# Nanobody recognition of a Sutterella thioredoxin family protein

The target, a thioredoxin family protein from Sutterella: MSDSRAILELTRRIASGSPVFLFFSGSWCGACRAMKPLFLSAAKNHSARAEFAVADIEEATYLAADCGVSSLPAIVFFKGGEDVDMLAGRFAAGELEAFITRMLA

The starting binder, a nanobody: QVKLQESGGGLVQPGGSLRLSCASSVPLVDLARIGWYRQAPGKQRELVAGIRLFDKIDYADSVKGRFTISRDDAKNTVFLQMNSLTTEDTAVYYCNAILVASRTGEQYWGQGTQVTVSS

A model of the two together, with the target as the first chain:
């Protein structure tokens, strides 16, 4: 769960160029509930190299739209103030790890 | 609440230039959208130019190559440089913004500034 201040400050860090993995979730989204634990587990292993955050799409509608998020869940990687790439839909832990490793290479 | 104040409108001859300014009461980084719409008498309001998150910029086809939108984050101000103006550019120009953290997508509008292109 995020609030308006959390979304605002996250957006500011993204704009400043910080590397961020952002998991877009929705309250109605069963796949999001299933995938979120995998995302949070990966965050613990990689937090020294990037920020990992979760956003409720209903609070971050324009952020999601501007990254091209069209279905949930979606993980978008930002670096240098830009949306770099996305992992969308259900994923296995290995797929997530490969995505993170590729983005941080 | 976001308050937006336009300035820079006026009367100009065809082929002339104007620069519009929009001062925002909040930092521009707080906005998911900020930009310019225009409305001529009897017509619907239309997008002219806008800045989305991550400096993604949109222009209406009718103004591409003639108008340039830009921003000054230190002054919380967005500009619209309008070159090669024609009578078809005559309209009230409105600044519009949407906050980045918004559940309803509430839009904020300035009061508008008149641009008149006339020989």
């Amino acid at each position: 769960m995020s609030d308006s201040r959390a979304i605002l400050e996250l957006t500011r860090r993204i704009a400043s160029g910080s590397p961020v993995f952002l998991f877009f979730s929705g309250s109605w989204c069963g796949a999001c509930r299933a995938m979120k634990p995998l995302f949070l587990s990966a965050a613990k292993n990689h937090s020294a190299r990037a920020e990992f955050a979760v956003a409720d799409i209903e609070e971050a509608t324009y952020l999601a739209a501007d990254c091209g998020v069209s279905s949930l869940p979606a993980i978008v990687f930002f670096k240098g103030g830009e949306d770099v790439d996305m992992l969308a839909g259900r994923f296995a832990a290995g797929e997530l790890e490969a995505f993170i490793t590729r983005m941080l290479a | 609440q976001v308050k937006l104040q336009e300035s820079g409108g006026g009367l100009v001859q065809p082929g002339g230039s104007l620069r519009l300014s929009c001062a925002s009461s909040v930092p521009l980084v707080d906005l998911a959208r900020i930009g310019w719409y225009r409305q001529a008498p009897g017509k619907q309001r239309e997008l002219v130019a806008g800045i989305r998150l991550f400096d993604k910029i949109d222009y209406a086809d009718s103004v591409k190559g003639r108008f340039t939108i830009s921003r000054d984050d230190a002054k919380n101000t967005v500009f619209l440089q309008m070159n090669s103006l024609t009578t078809e550019d005559t309209a009230v120009y409105y600044c519009n913004a949407i906050l980045v953290a918004s559940r309803t997508g509430e839009q904020y509008w300035g009061q508008g500034t008149q641009v008149t292109v006339s020989s």

The site was largely helical. One target helix presented Ser4, Ile7, Leu8, Thr11 and Arg12, and another Tyr62, Leu63 and Asp66, with Glu58 and Glu59 in a loop and Phe78 and Asp83 on strands. All three binding loops of the nanobody (CDR1, CDR2 and CDR3) took part. Numbering is sequential along each chain and follows no antibody scheme.

Every structure and outcome here was computed, and none was measured in an assay. Each candidate was made from, and compared with, the best design so far, called the current lead.

## 1. A101P

Binder Ala101, in CDR3, rested against target Ser4 and Ile7. The model reported impaired binding for A101P, and the starting design remained the lead. Proline kept the Ser4 contact but not the one with Ile7, and its ring may have restricted the loop's backbone unfavorably.

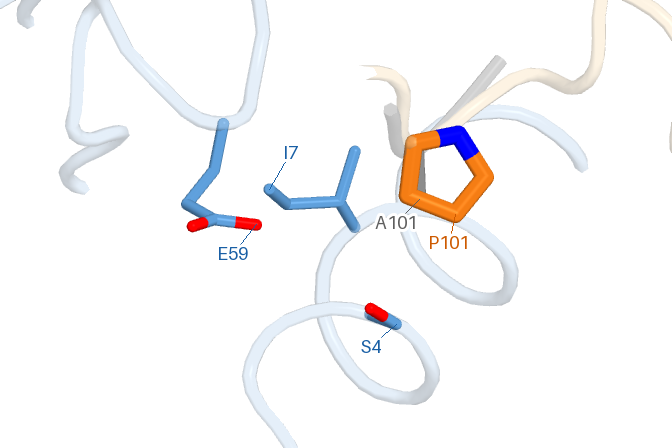
A101P beside target Ser4, Ile7 and Glu59, with the old side chain gray, the new one orange and target residues blue. Dashes in these pictures mark polar contacts in a single prediction; the text follows the consensus of the predictions, so the two can differ.

## 2. R33K

Binder Arg33, in CDR1, lay against target Tyr62 and formed a salt bridge with Asp66. According to the structural model, R33K greatly decreased binding, and it was dropped. The complex could no longer be placed with confidence. Since lysine kept the charge, arginine's reach or flat guanidinium group probably mattered.

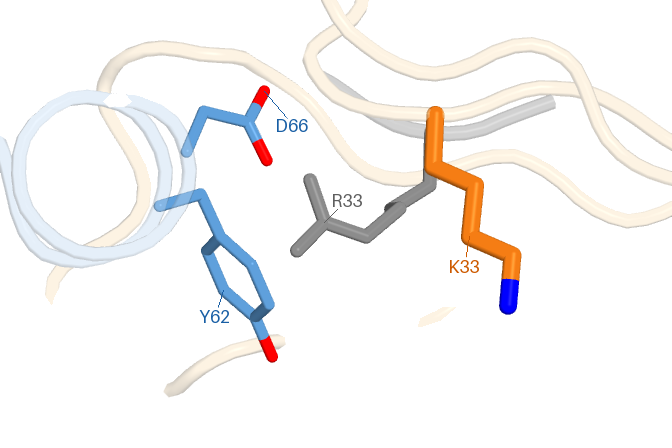
R33K with target Tyr62 and Asp66.

## 3. A101S

Serine replaced binder Ala101, the neighbor of target Ser4 and Ile7. Under A101S the predicted interface became stronger, and this candidate became the current lead. Ser101 touched Ser4, and binder Leu53 gained contact with target Tyr62. Serine and proline both gave up Ile7, so the difference may have lain in serine's flexibility or polarity.

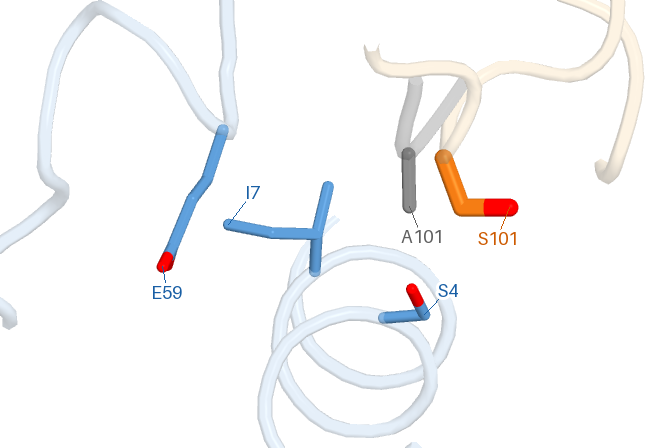
A101S with target Ser4, Ile7 and Glu59.

## 4. L53I

Binder Leu53, in CDR2, nestled against target Tyr62, Leu63 and Asp66, with a backbone hydrogen bond to the last. With L53I, modelled binding deteriorated sharply, so leucine stayed. Isoleucine kept all these contacts, although binder Phe54 lost one with target Asp66. Branching nearer the backbone may have disturbed the loop, but the contacts hardly explained so large a loss.

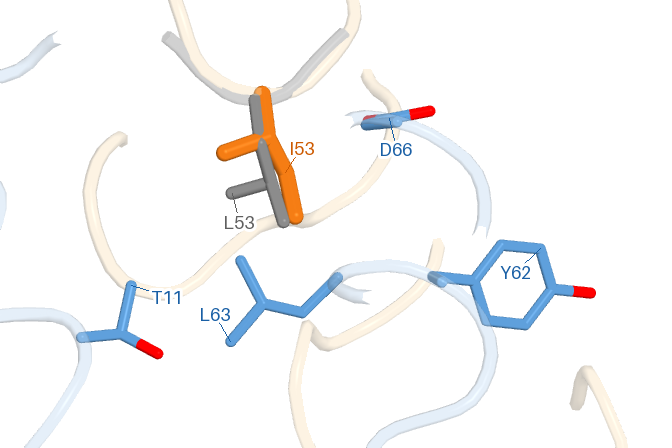
L53I with target Thr11, Tyr62, Leu63 and Asp66.

## 5. V100L

Binder Val100, in CDR3, sat against target Leu8 and Thr11. The computed interface for V100L was far worse than that of the current lead, and the edit was discarded. No reliable pose emerged, perhaps because the longer leucine did not fit against the helix.

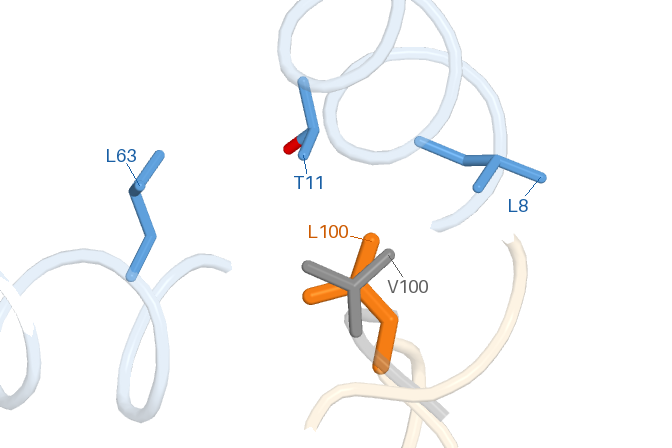
V100L with target Leu8, Thr11 and Leu63.

## 6. L99Q

Binder Leu99, in CDR3, only grazed target Tyr62. L99Q weakened predicted affinity and was not kept. Glutamine grazed the same ring, while binder Leu53 lost its contact there, suggesting an indirect effect on how the loops sat.

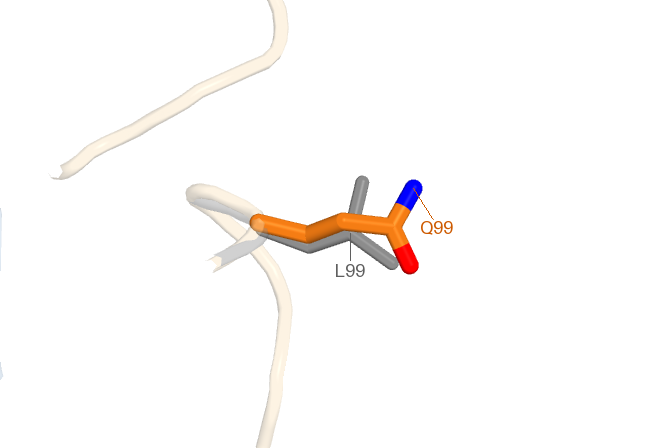
L99Q, with no target residue near enough to draw.

## 7. V29T

Binder Val29, in CDR1, leaned on target Arg12. The model indicated impaired binding for V29T, and valine was retained. Threonine merely brushed target Thr11, Arg12 and Ala15, and binder Phe54 lost contact with target Cys67. A hydroxyl in place of a methyl probably made a poorer partner for the hydrocarbon part of Arg12.

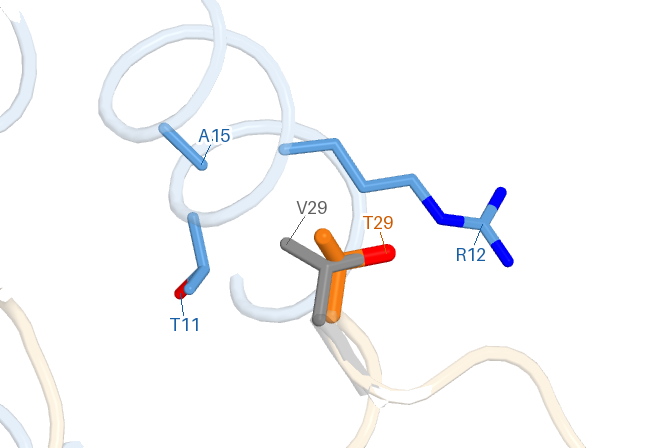
V29T with target Thr11, Arg12 and Ala15.

## 8. K56V

Binder Lys56, in CDR2, hydrogen-bonded to the backbone of target Asp66 and formed a salt bridge with Asp83. In the structural model, K56V decreased binding severely and was rejected. Valine found no lasting contact, and binder Leu53 parted from target Tyr62. A short, nonpolar side chain could replace neither polar bond, which likely explained the loss.

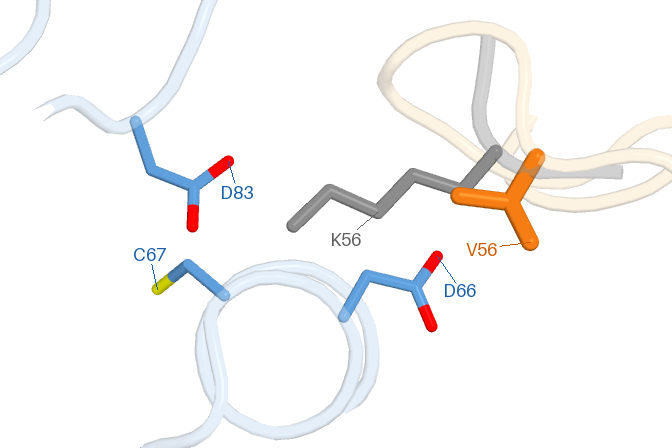
K56V with target Asp66, Cys67 and Asp83.

## 9. F54M

Binder Phe54, in CDR2, contacted target Leu63, Asp66, Cys67 and Phe78. Under F54M the modelled interface grew stronger, and the edit joined A101S in the current lead. Methionine gave up Leu63 in this structure, kept the others and reached target Glu82 and Asp83. Its flexible chain may have followed the surface toward the strand better than a rigid ring could.

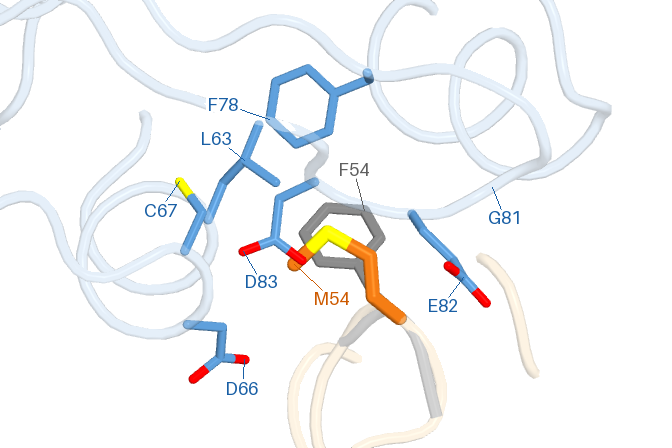
F54M with target Leu63, Asp66, Cys67, Phe78, Gly81, Glu82 and Asp83.

## 10. L99F

Phenylalanine replaced binder Leu99, which lay just within reach of target Tyr62. Predicted binding fell far below that of the current lead, which stood. The new ring only skimmed target Leu8. Such faint contacts explained little, but with glutamine also disfavored, leucine may have been supporting the shape of CDR3.

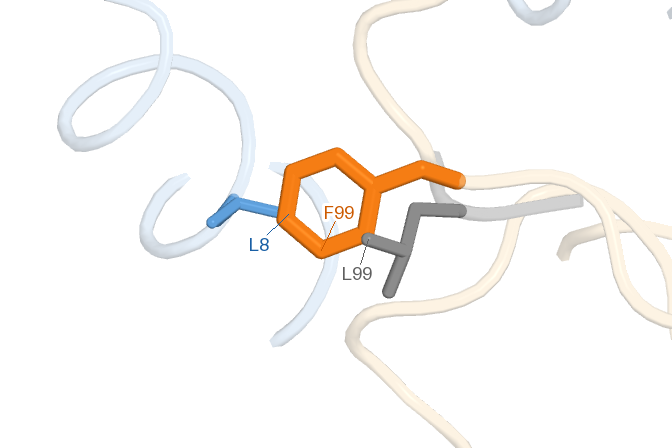
L99F with target Leu8.

## 11. S102R

Binder Ser102, in CDR3, made only glancing contact with target Tyr62. The interface for S102R was predicted to be much worse, and serine stayed. The model settled on no dependable arrangement. Despite acidic target residues nearby, arginine may have been too bulky for this part of the loop.

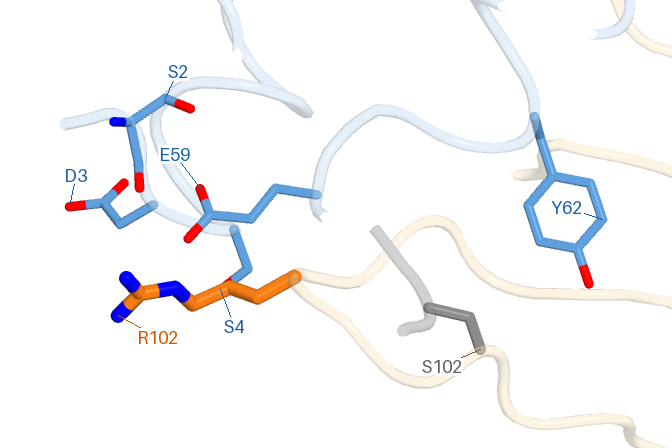
S102R laid onto the earlier design's pose, with target Ser2, Asp3, Ser4, Glu59 and Tyr62.

## 12. D55N

Binder Asp55, in CDR2, had no persistent contact with the target. D55N improved predicted affinity and was carried forward with A101S and F54M. Asparagine had no such contact either, so direct interactions did not explain the gain. Removing a negative charge may have eased repulsion between this loop and target Asp66, Glu82 and Asp83.

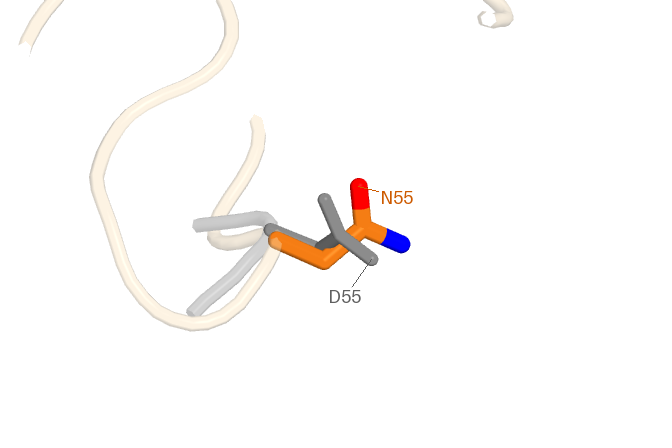
D55N, with no target residue close enough to show.

## 13. D30W

Binder Asp30, in CDR1, touched target Leu8 and formed a salt bridge with Arg12. The model returned heavily impaired binding for D30W, which was set aside. Tryptophan kept Leu8 but lost the bridge, probably the main cost. Elsewhere, binder Val29 gained contact with target Ala15, while binder Arg52 lost its packing against target Asp66.

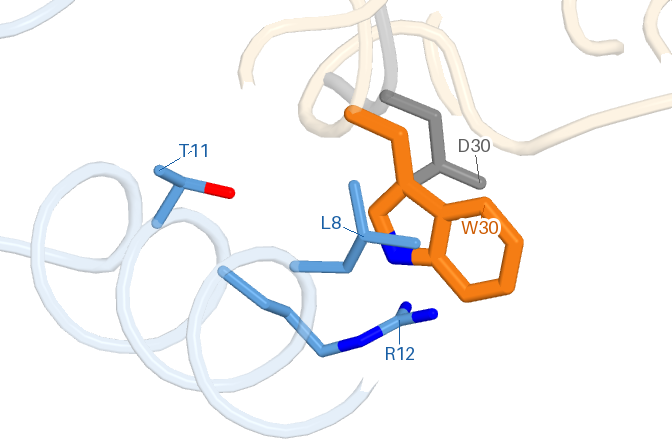
D30W with target Leu8, Thr11 and Arg12.

## 14. R52K

Binder Arg52, in CDR2, lay against target Asp66 and formed a salt bridge with it. According to the model, R52K left binding about the same, and the lead kept arginine. Lysine still touched Asp66 but made no bridge. That bond may have been dispensable because binder Arg33 also paired with Asp66.

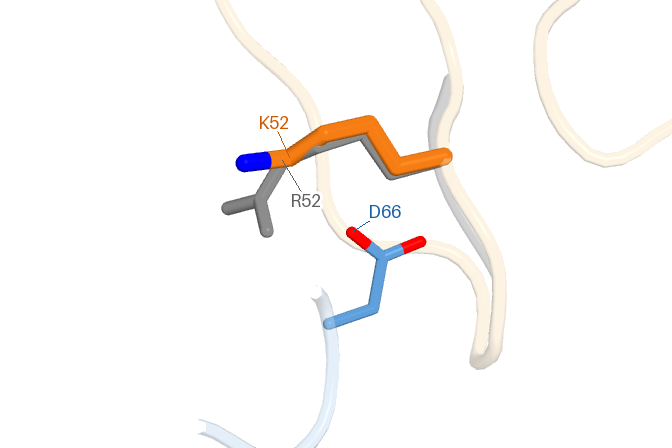
R52K with target Asp66.

## 15. M54Y

In the current lead, binder Met54 contacted target Leu63, Asp66, Phe78, Glu82 and Asp83. Under M54Y the predicted interface became far weaker, and methionine was retained. No trustworthy pose was found. Phenylalanine had been accommodated earlier, though less well than methionine, so the added hydroxyl on a rigid ring may have been hard to fit or bury.

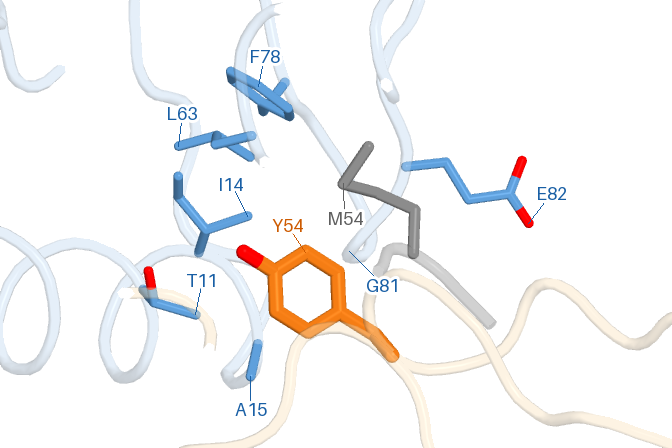
M54Y among target residues including Leu63, Phe78, Gly81 and Glu82.

## 16. R33F

Phenylalanine replaced binder Arg33, the partner of target Tyr62 and Asp66. Computed binding deteriorated steeply, leaving the current lead in place. The ring held no stable contact with the target. Together with R33K, this suggested that neither a charge nor a flat surface sufficed alone, whereas arginine offered both.

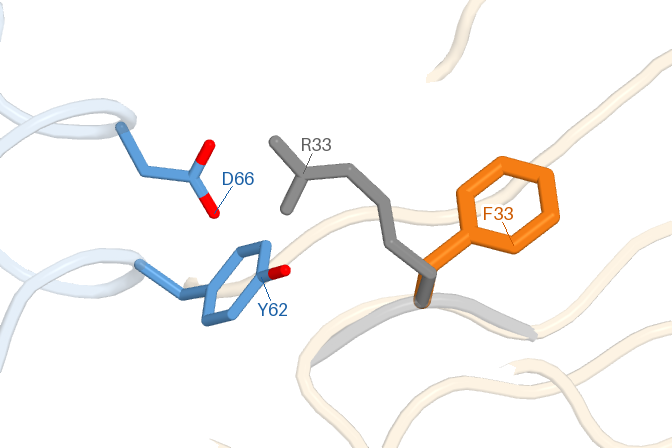
R33F with target Tyr62 and Asp66.

## 17. G105S

Binder Gly105, in CDR3, scarcely reached target Tyr62. The modelled interface for G105S was worse than that of the current lead, so glycine stayed. Serine both touched Tyr62 and hydrogen-bonded to it, so the contacts did not account for the result. The loop may have depended on a backbone conformation that favored glycine.

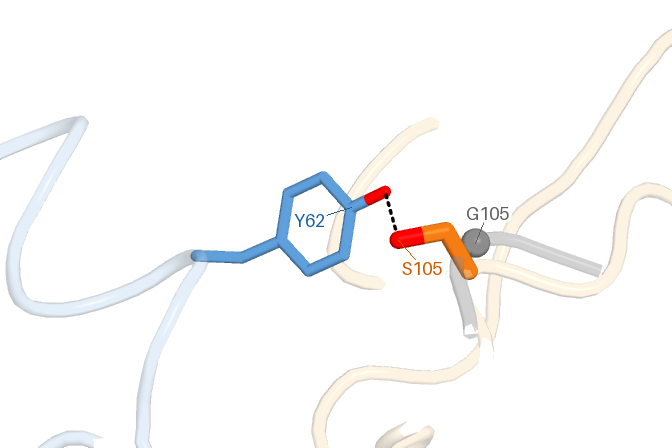
G105S with target Tyr62.

## 18. L53S

Serine replaced binder Leu53, which lay across target Tyr62, Leu63 and Asp66. L53S greatly weakened predicted affinity and was discarded. Serine kept the packing and backbone hydrogen bond with Asp66 and added a further hydrogen bond to it, but lost Tyr62 and Leu63. The polar bond apparently could not repay the lost nonpolar contact, and L53I suggested that leucine's shape mattered too.

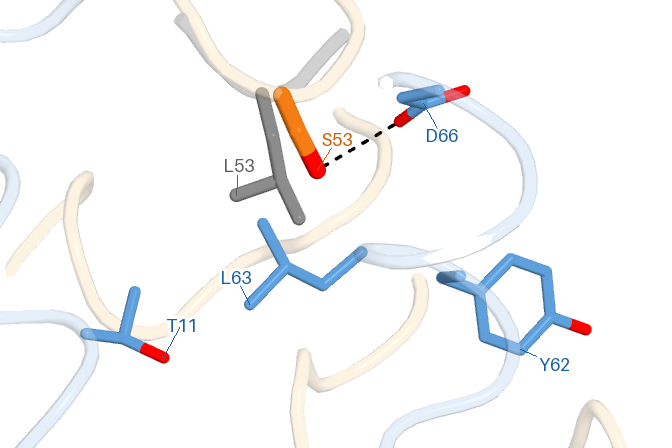
L53S with target Thr11, Tyr62, Leu63 and Asp66.

## 19. R103K

Binder Arg103, in CDR3, formed salt bridges with target Glu58 and Glu59. The model showed essentially unaltered binding for R103K, and the lead was unchanged. Lysine paired only with Glu59, suggesting that a positive charge near this acidic loop mattered more than its exact geometry.

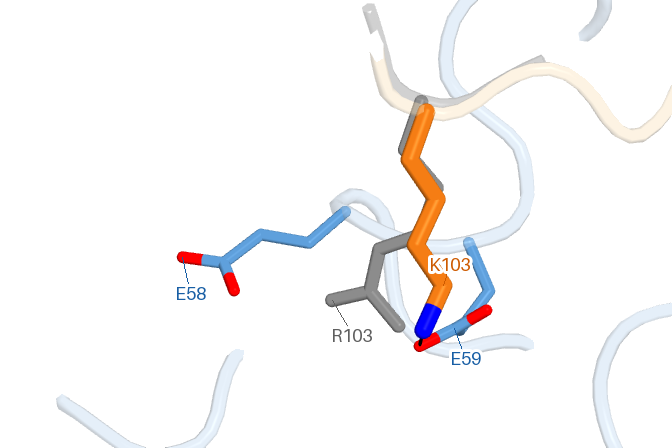
R103K with target Glu58 and Glu59.

## The final design and what the target wants

The best design carried A101S+F54M+D55N. It was predicted to bind far better than the starting nanobody, and its interface was modelled with confidence.

Its sequence: QVKLQESGGGLVQPGGSLRLSCASSVPLVDLARIGWYRQAPGKQRELVAGIRLMNKIDYADSVKGRFTISRDDAKNTVFLQMNSLTTEDTAVYYCNAILVSSRTGEQYWGQGTQVTVSS

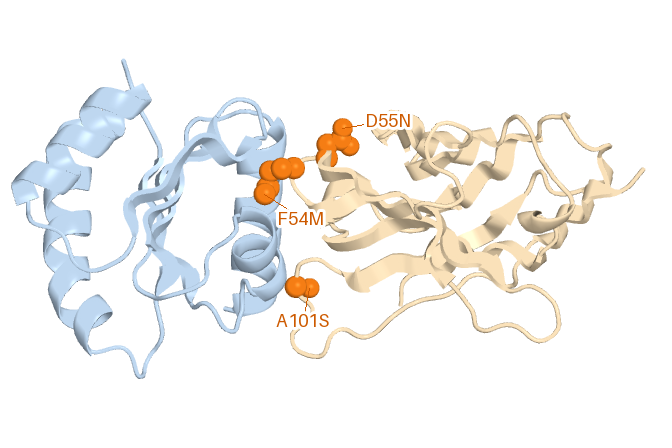
The whole final complex, with the target pale blue, the binder pale orange and the side chains changed by A101S+F54M+D55N as orange spheres.

The predictions favored a binder that combined nonpolar contact around target Tyr62 and Leu63 with positive charge facing target Asp66 and Asp83. On the binder, this meant arginine at 33, leucine at 53, flexible methionine at 54 and lysine at 56, with neutral asparagine preferred to aspartate at 55. Positions 52 and 103 accepted either arginine or lysine. Binder Ala32 and Ile98 also lay against target Tyr62 but were never varied.

Facing the target's first helix, the predictions favored valine at binder positions 29 and 100, aspartate at 30 to pair with target Arg12, and a small, polar serine at 101.

They disfavored added bulk at binder positions 100 and 102, tyrosine at 54, proline at 101, and loss of the salt bridges from 30, 33 and 56. Binder Leu99 and Gly105 fared better than their replacements despite meager contact. Neither a conservative edit nor an extra hydrogen bond was any assurance that predicted binding would hold.